# A helical minibinder against charged multivesicular body protein 1a

The starting design was a 92-residue minibinder that laid two helices, joined by a short loop, against a lophotrochozoan charged multivesicular body protein 1a.

Target sequence: MFGRRENNLQNSLIQLKIAAKQVMHLSDKAAKESKAQKERLKKALTSGDIEYGRIYAENAVRKRQESISYLRMASRFDAVQSRVQTALTMNQVVKNIDSVSNELKKATDAMDLEKLEKIMSKFESQFEDLAVRSSTMENSMRSVFTSSSPEQEVNHKFQHSI

Starting binder: KASYRDLPRRFLRLKRRFLRIYDEIEREIEESGLLSPDDKDDLKAIKEANRARFDAAYALLKRARRRARRGGDDDDDDDDDEEEEEEEERER

The predicted pose of the binder on its target:
């Protein structure tokens, strides 16, 4: 029943992809609202309305924090999707043992060392390719997760505005 | 040049690397909380099926090594002796 389990996981990958897109949309909406609050802040400061300006700054920070939180959630969905896909791809490589199991047995029974080495080298090569892809994907996700803190960025911008 | 001694050892290395990567994936998925228990069970079952595939192929390679020891020039591989000794110590 292993083909069934793979299909179930593929369906879950599709659901994760849909969820990531939905959360990304929410992130974009919050970012747009944050920008709108920043424009209101600029107008309030120009008009000398300090109390309204403080409220608009607080709203802009809150909405930016919401946007970053949604972005991080979308990135976590993508990371999990990528890792499950890697596991399924690794499964396909190892299942090739089944497809060559008769050849492996025949080569063993015949003591055909050259054939056994050929089979072994093929698996080693396929596995190295998977290990490289897995490492590259992990590094890409780390880059996404190491973004600067939204609070630090907003404090810096607010100080320079005043 | 290949030897019958090297083939089982190289295959065990692949098995260990596969399981290490798979365990890392399982840990990351567990920390995420994004997959259902059924999905986690499916991943575990796939891992165990693949472990069984590795073990079956390993048994074939060990059989070739034993036959080479009895009638071939590749007898007395030191690496094989070290692994067998470790397994015997664990059984004691």
């Amino acid at each position: 029943m292993f083909g069934r389990r793979e299909n179930n996981l593929q369906n879950s990958l599709i659901q994760l992809k849909i969820a990531a897109k939905q959360v990304m949309h929410l992130s974009d909406k919050a970012a747009k609202e944050s920008k709108a609050q920043k424009e209101r802040l600029k107008k309030a400061l120009t008009s000398g309305d300090i109390e309204y300006g403080r409220i608009y700054a607080e709203n802009a920070v809150r909405k930016r924090q919401e946007s970053i939180s949604y972005l991080r959630m979308a990135s976590r969905f993508d990371a999990v999707q990528s890792r499950v896909q890697t596991a399924l791809t690794m499964n396909q490589v190892v299942k090739n043992i089944d497809s060559v199991s008769n050849e492996l047995k025949k080569a063993t029974d015949a003591m055909d060392l050259e054939k056994l080495e050929k089979i072994m080298s093929k698996f080693e090569s396929q596995f190295e390719d998977l290990a490289v892809r897995s490492s590259t994907m992990e590094n890409s996700m780390r880059s996404v997760f190491t973004s600067s803190s939204p609070e630090q960025e907003v404090n810096h911008k607010f100080q320079h505005s005043i | 040049k290949a030897s019958y001694r090297d083939l089982p050892r190289r295959f065990l290395r692949l098995k260990r690397r596969f399981l290490r990567i798979y365990d890392e994936i399982e840990r990351e998925i567990e920390e995420s909380g994004l997959l259902s228990p059924d999905d986690k069970d499916d991943l575990k079952a796939i891992k165990e099926a693949n472990r069984a595939r590795f073990d079956a192929a390993y048994a074939l390679l060990k059989r070739a090594r034993r036959r080479a020891r009895r009638g071939g020039d590749d007898d007395d591989d030191d690496d094989d002796d070290e692994e067998e000794e470790e397994e015997e110590e664990r059984e004691r």

Binder helix 1 ran from the target's L113 and M120, past F127 and M90, to V80. Helix 2 came back from the target's R5 and L9, over V94, to D109. Every structure and effect described here was computed by prediction, and none was measured. Each mutant was built on, and compared with, the best design up to that point, called the template.

## Helix 2 and the target's N-terminus

The first mutant combined L43→E and A49→H, where the binder had rested on the target's L9 and F2, respectively. Bearing these substitutions, the binder was predicted to bind far less strongly. No reliable placement emerged, so there were no new contacts to read. A carboxylate against a leucine is a plausible culprit, but the histidine may have contributed.

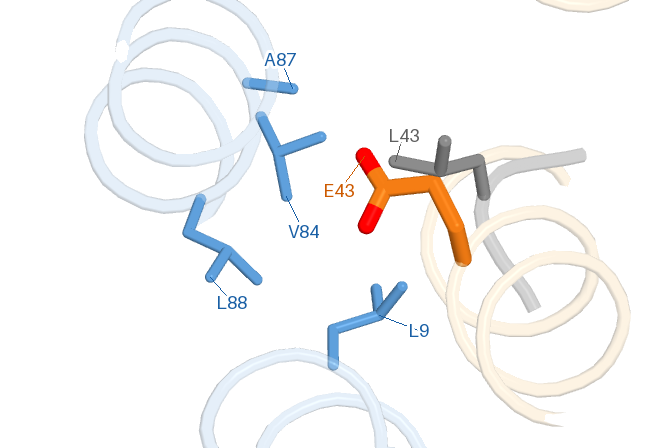
L43→E laid onto the template's pose near target L9, V84, A87 and L88, with the old side chain gray, the new one orange and target residues blue. In every panel, a dashed line is a polar contact in that particular model; the discussion ignores those that don't recur across predictions.

## The nonpolar face of helix 1

F18→L altered a ring that lay against the target's M90, V94 and F127. Once it was made, the modelled grip was about as tight as the template's. Leucine reached the same partners, and binder Y22 gained hydrogen bonds to the backbone of target A87 and N91. The patch apparently did not require an aromatic ring. The template stayed as it was.

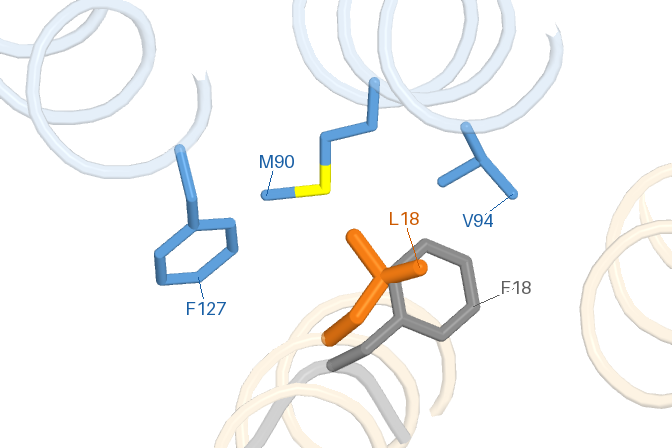
F18→L beside target M90, V94 and F127.

Y4→L replaced a tyrosine that leaned on the target's M111, L113 and L116 and hydrogen-bonded to the backbone of M111 and L113. Versus the template, the mutant was predicted to bind about equally well, and it was not kept. Leucine retained only L113, while binder F11 picked up target I97 and binder A64 picked up T108. Either the tyrosine's hydrogen bonds were worth little or those gains offset them.

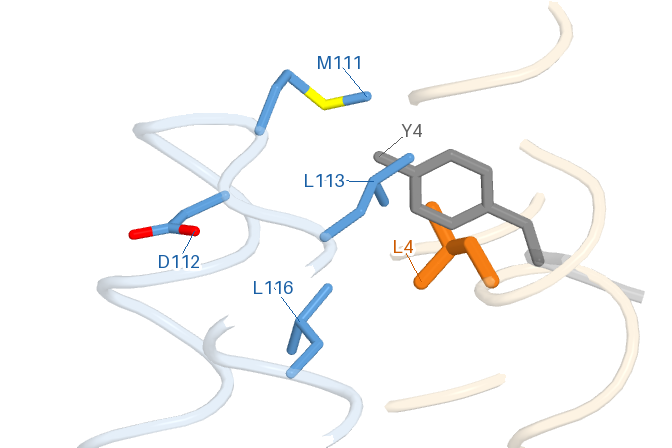
Y4→L with target M111, D112, L113 and L116.

I29→V trimmed a side chain near the end of helix 1 that touched the target's V84. When it was introduced, predicted binding was essentially unchanged, and isoleucine stayed. Valine only grazed V84, suggesting that one methyl group could be spared here.

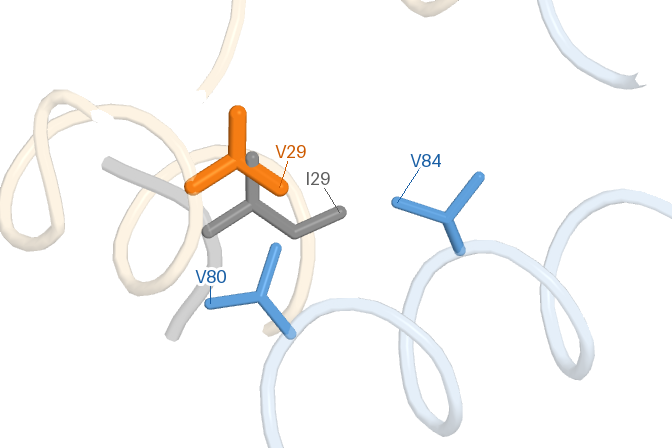
I29→V near target V80 and V84.

## Both helices along the target's central stretch

S32→I came with F54→Y. The serine had just brushed the target's V80, and the phenylalanine, in helix 2, had sat on V94. Bearing both, the binder had about the same computed strength, so neither was adopted. I32 spread over target R76, A79 and V80, and Y54 reached I97 as well as V94. More contact brought no evident benefit, although opposing effects could have cancelled.

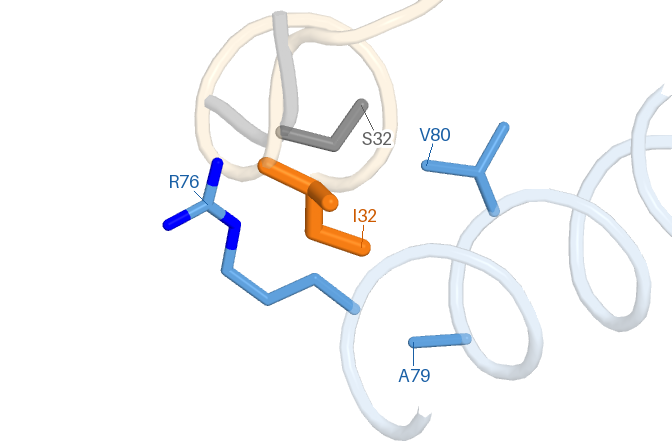
S32→I with target R76, A79 and V80.

Next were F11→M and D39→L. F11 had lain on the target's M120, while D39, early in helix 2, had touched L9 and hydrogen-bonded to S12. Once these were made, the binder was expected to grip more tightly, and this mutant became the template. M11 kept M120, and L39 merely skimmed L9 and S12. Elsewhere, binder Y22 bonded to the target's A87 backbone, I29 met V80 and S32 met R76. A flexible methionine, or removing a charge beside L9, might have helped the helices settle, but neither substitution can be credited alone.

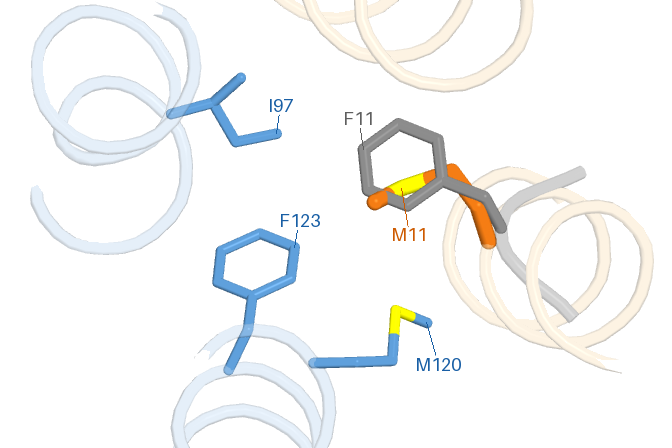
F11→M among target I97, M120 and F123.

N50→K and F54→L both fell in helix 2. N50 had hydrogen-bonded to the target's N91 and touched V94, and F54 in this template reached V94, I97, F123 and F127. Versus the template, the pair was predicted to bind worse. K50 formed a salt bridge with target E6 but lost the hydrogen bond, and L54 was left with glancing contact to V94 and I97. Since tyrosine had been tolerated at 54, losing the large ring may have mattered, though the lysine could share the blame.

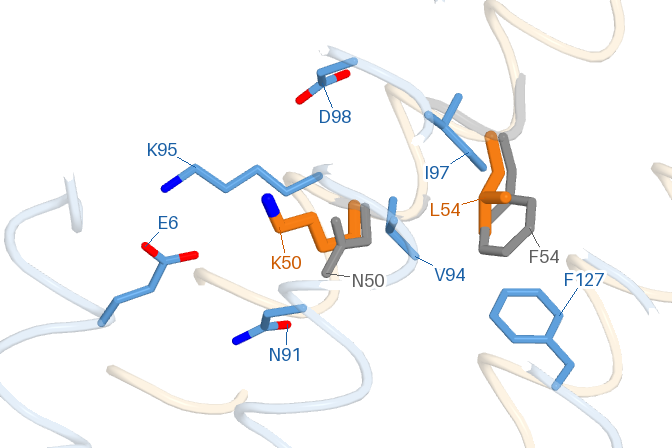
N50→K and F54→L with target E6, N91, V94, K95, I97, D98 and F127.

## The end of helix 1 and the connecting loop

E28→P changed a glutamate that formed a salt bridge with the target's R83 while lying close to the like-charged E138. When it was introduced, modelled binding was weakened. Proline still touched R83 but could not pair with its charge, and binder Y22 and I25 lost their links to target A87. The missing salt bridge and proline's disruption of helical hydrogen bonding are both likely costs.

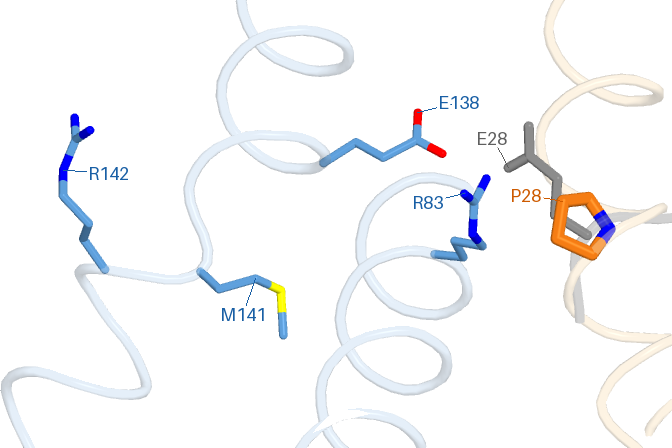
E28→P near target R83, E138, M141 and R142.

E31→K was paired with L34→E. E31 had no persistent partner, whereas L34, in the loop, lay against the target's F77, V80, N155 and F158. Bearing these changes, the binder was computed to bind less strongly. K31 found no regular partner either, and E34 kept only F77 and V80. Putting a charge on that oily surface seems the likelier cause, though it was not tested separately.

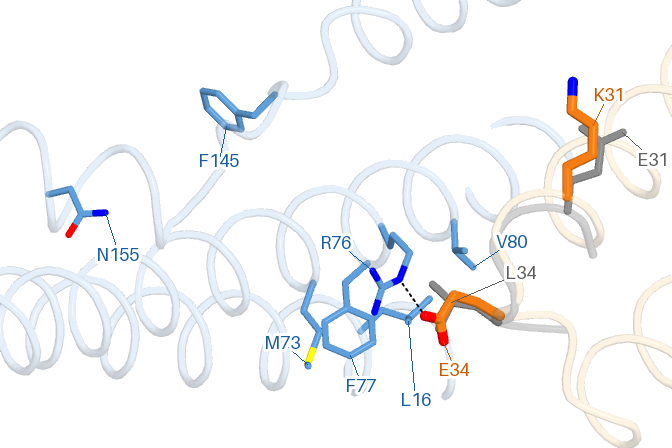
L34→E and E31→K with target L16, M73, R76, F77, V80, F145 and N155.

I29→A returned to a residue that now rested on the target's V80. Once it was made, the predicted grip was looser than the template's. Alanine still touched V80, but binder I25 lost target T86, S32 lost R76 and D42 packed less well with R5. Valine had sufficed on the earlier template, so this position probably needs some bulk to support the surrounding contacts.

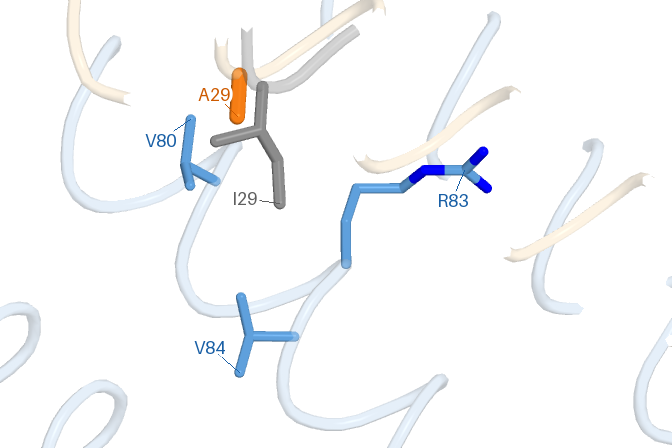
I29→A beside target V80, R83 and V84.

I25→Q and F54→D touched both helices. I25 had lain along the target's R83, T86 and A87, and F54 against V94, I97, F123 and F127. Versus the template, this mutant was predicted to bind far worse, and it could not be placed with confidence. Both changes put polar groups where nonpolar ones had packed. Aspartate in the hydrophobic cluster looks especially costly, but the two effects cannot be separated.

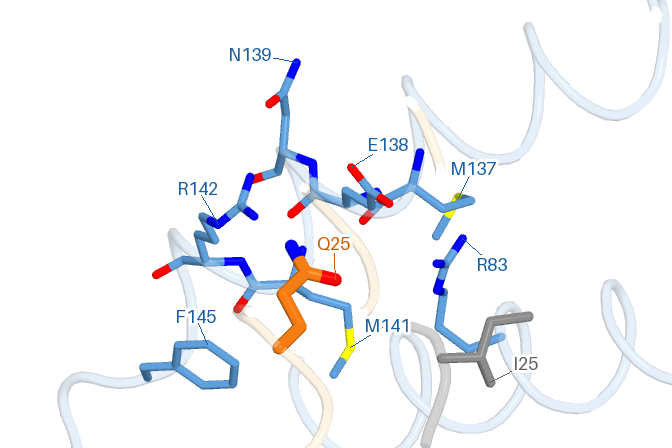
I25→Q laid onto the template's pose, with target R83, M137, E138, N139, M141, R142 and F145.

E24→F and E28→L replaced glutamates that both sat near the target's E138, with E28 also bridging to R83. When they were introduced, computed binding was greatly weakened. The binder adopted a different pose, with F24 on target F127 and A131, and L28 on M90, L130 and S134. Trading the salt bridge for new greasy surface may have drawn the helix into a poorer arrangement.

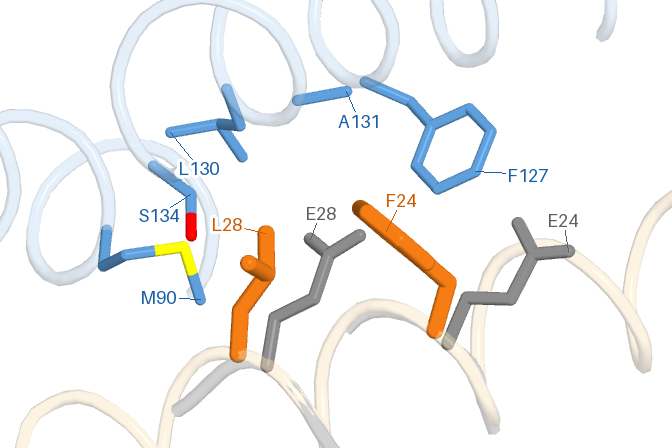
E28→L and E24→F with target M90, F127, L130, A131 and S134, the template binder superposed on the mutant's pose.

## The length of helix 2 and the flanking contacts

I46→H was combined with R53→H. I46 had touched the target's R5, L9 and N91. R53 had lain along V94 and the like-charged K95 and formed a salt bridge with D98. Bearing both histidines, the binder was expected to bind less strongly. H46 lost R5, H53 touched V94 and D98 without the bridge, and binder D42 lost its own bridge to target R5. A shorter, mostly neutral histidine is probably a poor stand-in for arginine, although either change could be responsible.

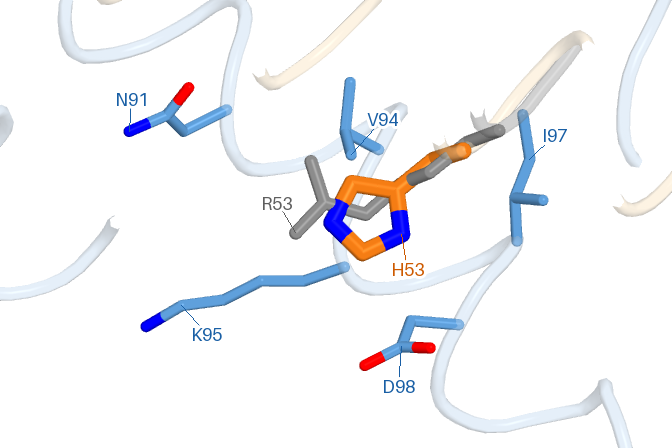
R53→H with target N91, V94, K95, I97 and D98.

E28→M and R63→Q altered the binder's partners for the target's R83 and D109, respectively, each of which also sat near a like charge. Once they were made, the modelled grip was looser. M28 lay against target R83 and E138, and Q63 only brushed T108. The salt bridges were seemingly worth more than relief from repulsion. Every mutant lacking E28 fared worse in the predictions, though only the proline had been tested alone.

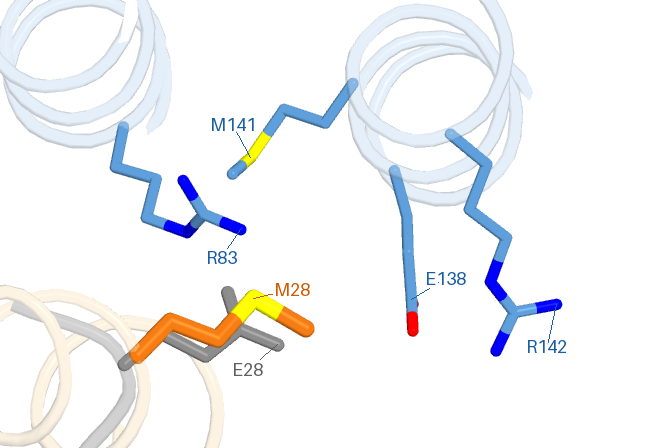
E28→M near target R83, E138, M141 and R142.

L60→I swapped isomers at a helix 2 position touching the target's L104 and K105. Versus the template, it was predicted to bind better, and it became the new template. Isoleucine kept both partners and added S101, while binder R63 no longer lay close to the like-charged target K105. Branching nearer the backbone probably suited this surface, and reduced repulsion may have helped.

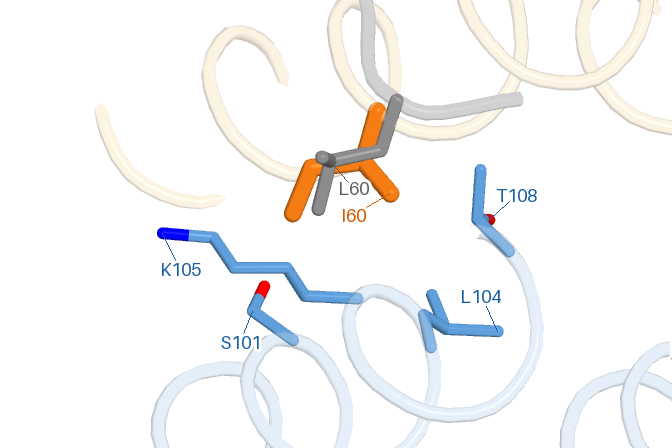
L60→I against target S101, L104, K105 and T108.

L14→F came with L39→M. L14, in helix 1, had rested on the target's F123, E124 and F127, and L39 had skimmed L9 and S12. When the pair was introduced, predicted binding was weakened, and the template was retained. F14 had the same partners as leucine, and M39 only grazed target L9 and V84. The contacts do not explain the loss.

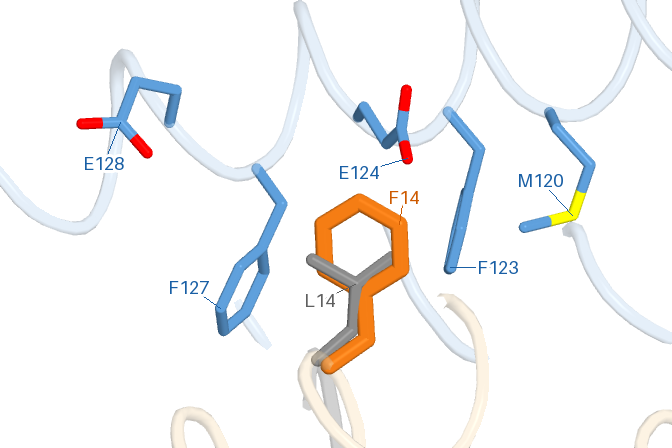
L14→F with target M120, F123, E124, F127 and E128.

## The complex and what the target favored

The best design carried F11→M, D39→L and L60→I. It was predicted to bind far better than the start, with a confidently modelled interface.

Final binder: KASYRDLPRRMLRLKRRFLRIYDEIEREIEESGLLSPDLKDDLKAIKEANRARFDAAYAILKRARRRARRGGDDDDDDDDDEEEEEEEERER

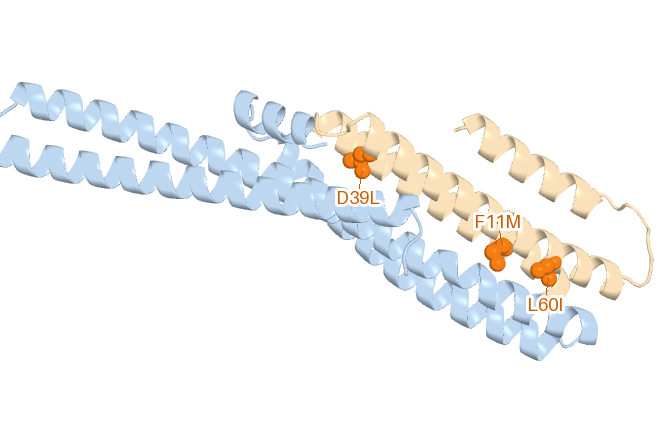
The final complex, with the target pale blue, the binder pale orange and the side chains that differ from the start as orange spheres.

The predictions favored a nonpolar face on both helices. On binder helix 1, L7, M11, L14 and F18 covered the target's L116, M120, F123, F127 and M90, with leucine also acceptable at 18. Binder I25, I29 and L34 continued that face over target A87, V80 and F77, and position 29 seemed to need at least a valine. On helix 2, the models favored nonpolar residues at 43 and 46 against target L9, an aromatic ring at 54 against V94 and I97, and isoleucine at 60 against S101, L104 and K105.

Around that core, the favored designs kept complementary polar pairs: binder E28 with target R83, D42 with R5, N50 with N91, R53 with D98, and arginines near D109, E117, E124 and E128. Much of this evidence came from paired substitutions, so individual assignments remain tentative. The predictions argued against charges on the nonpolar face, proline in helix 1, and giving up salt bridges for extra hydrophobic contact.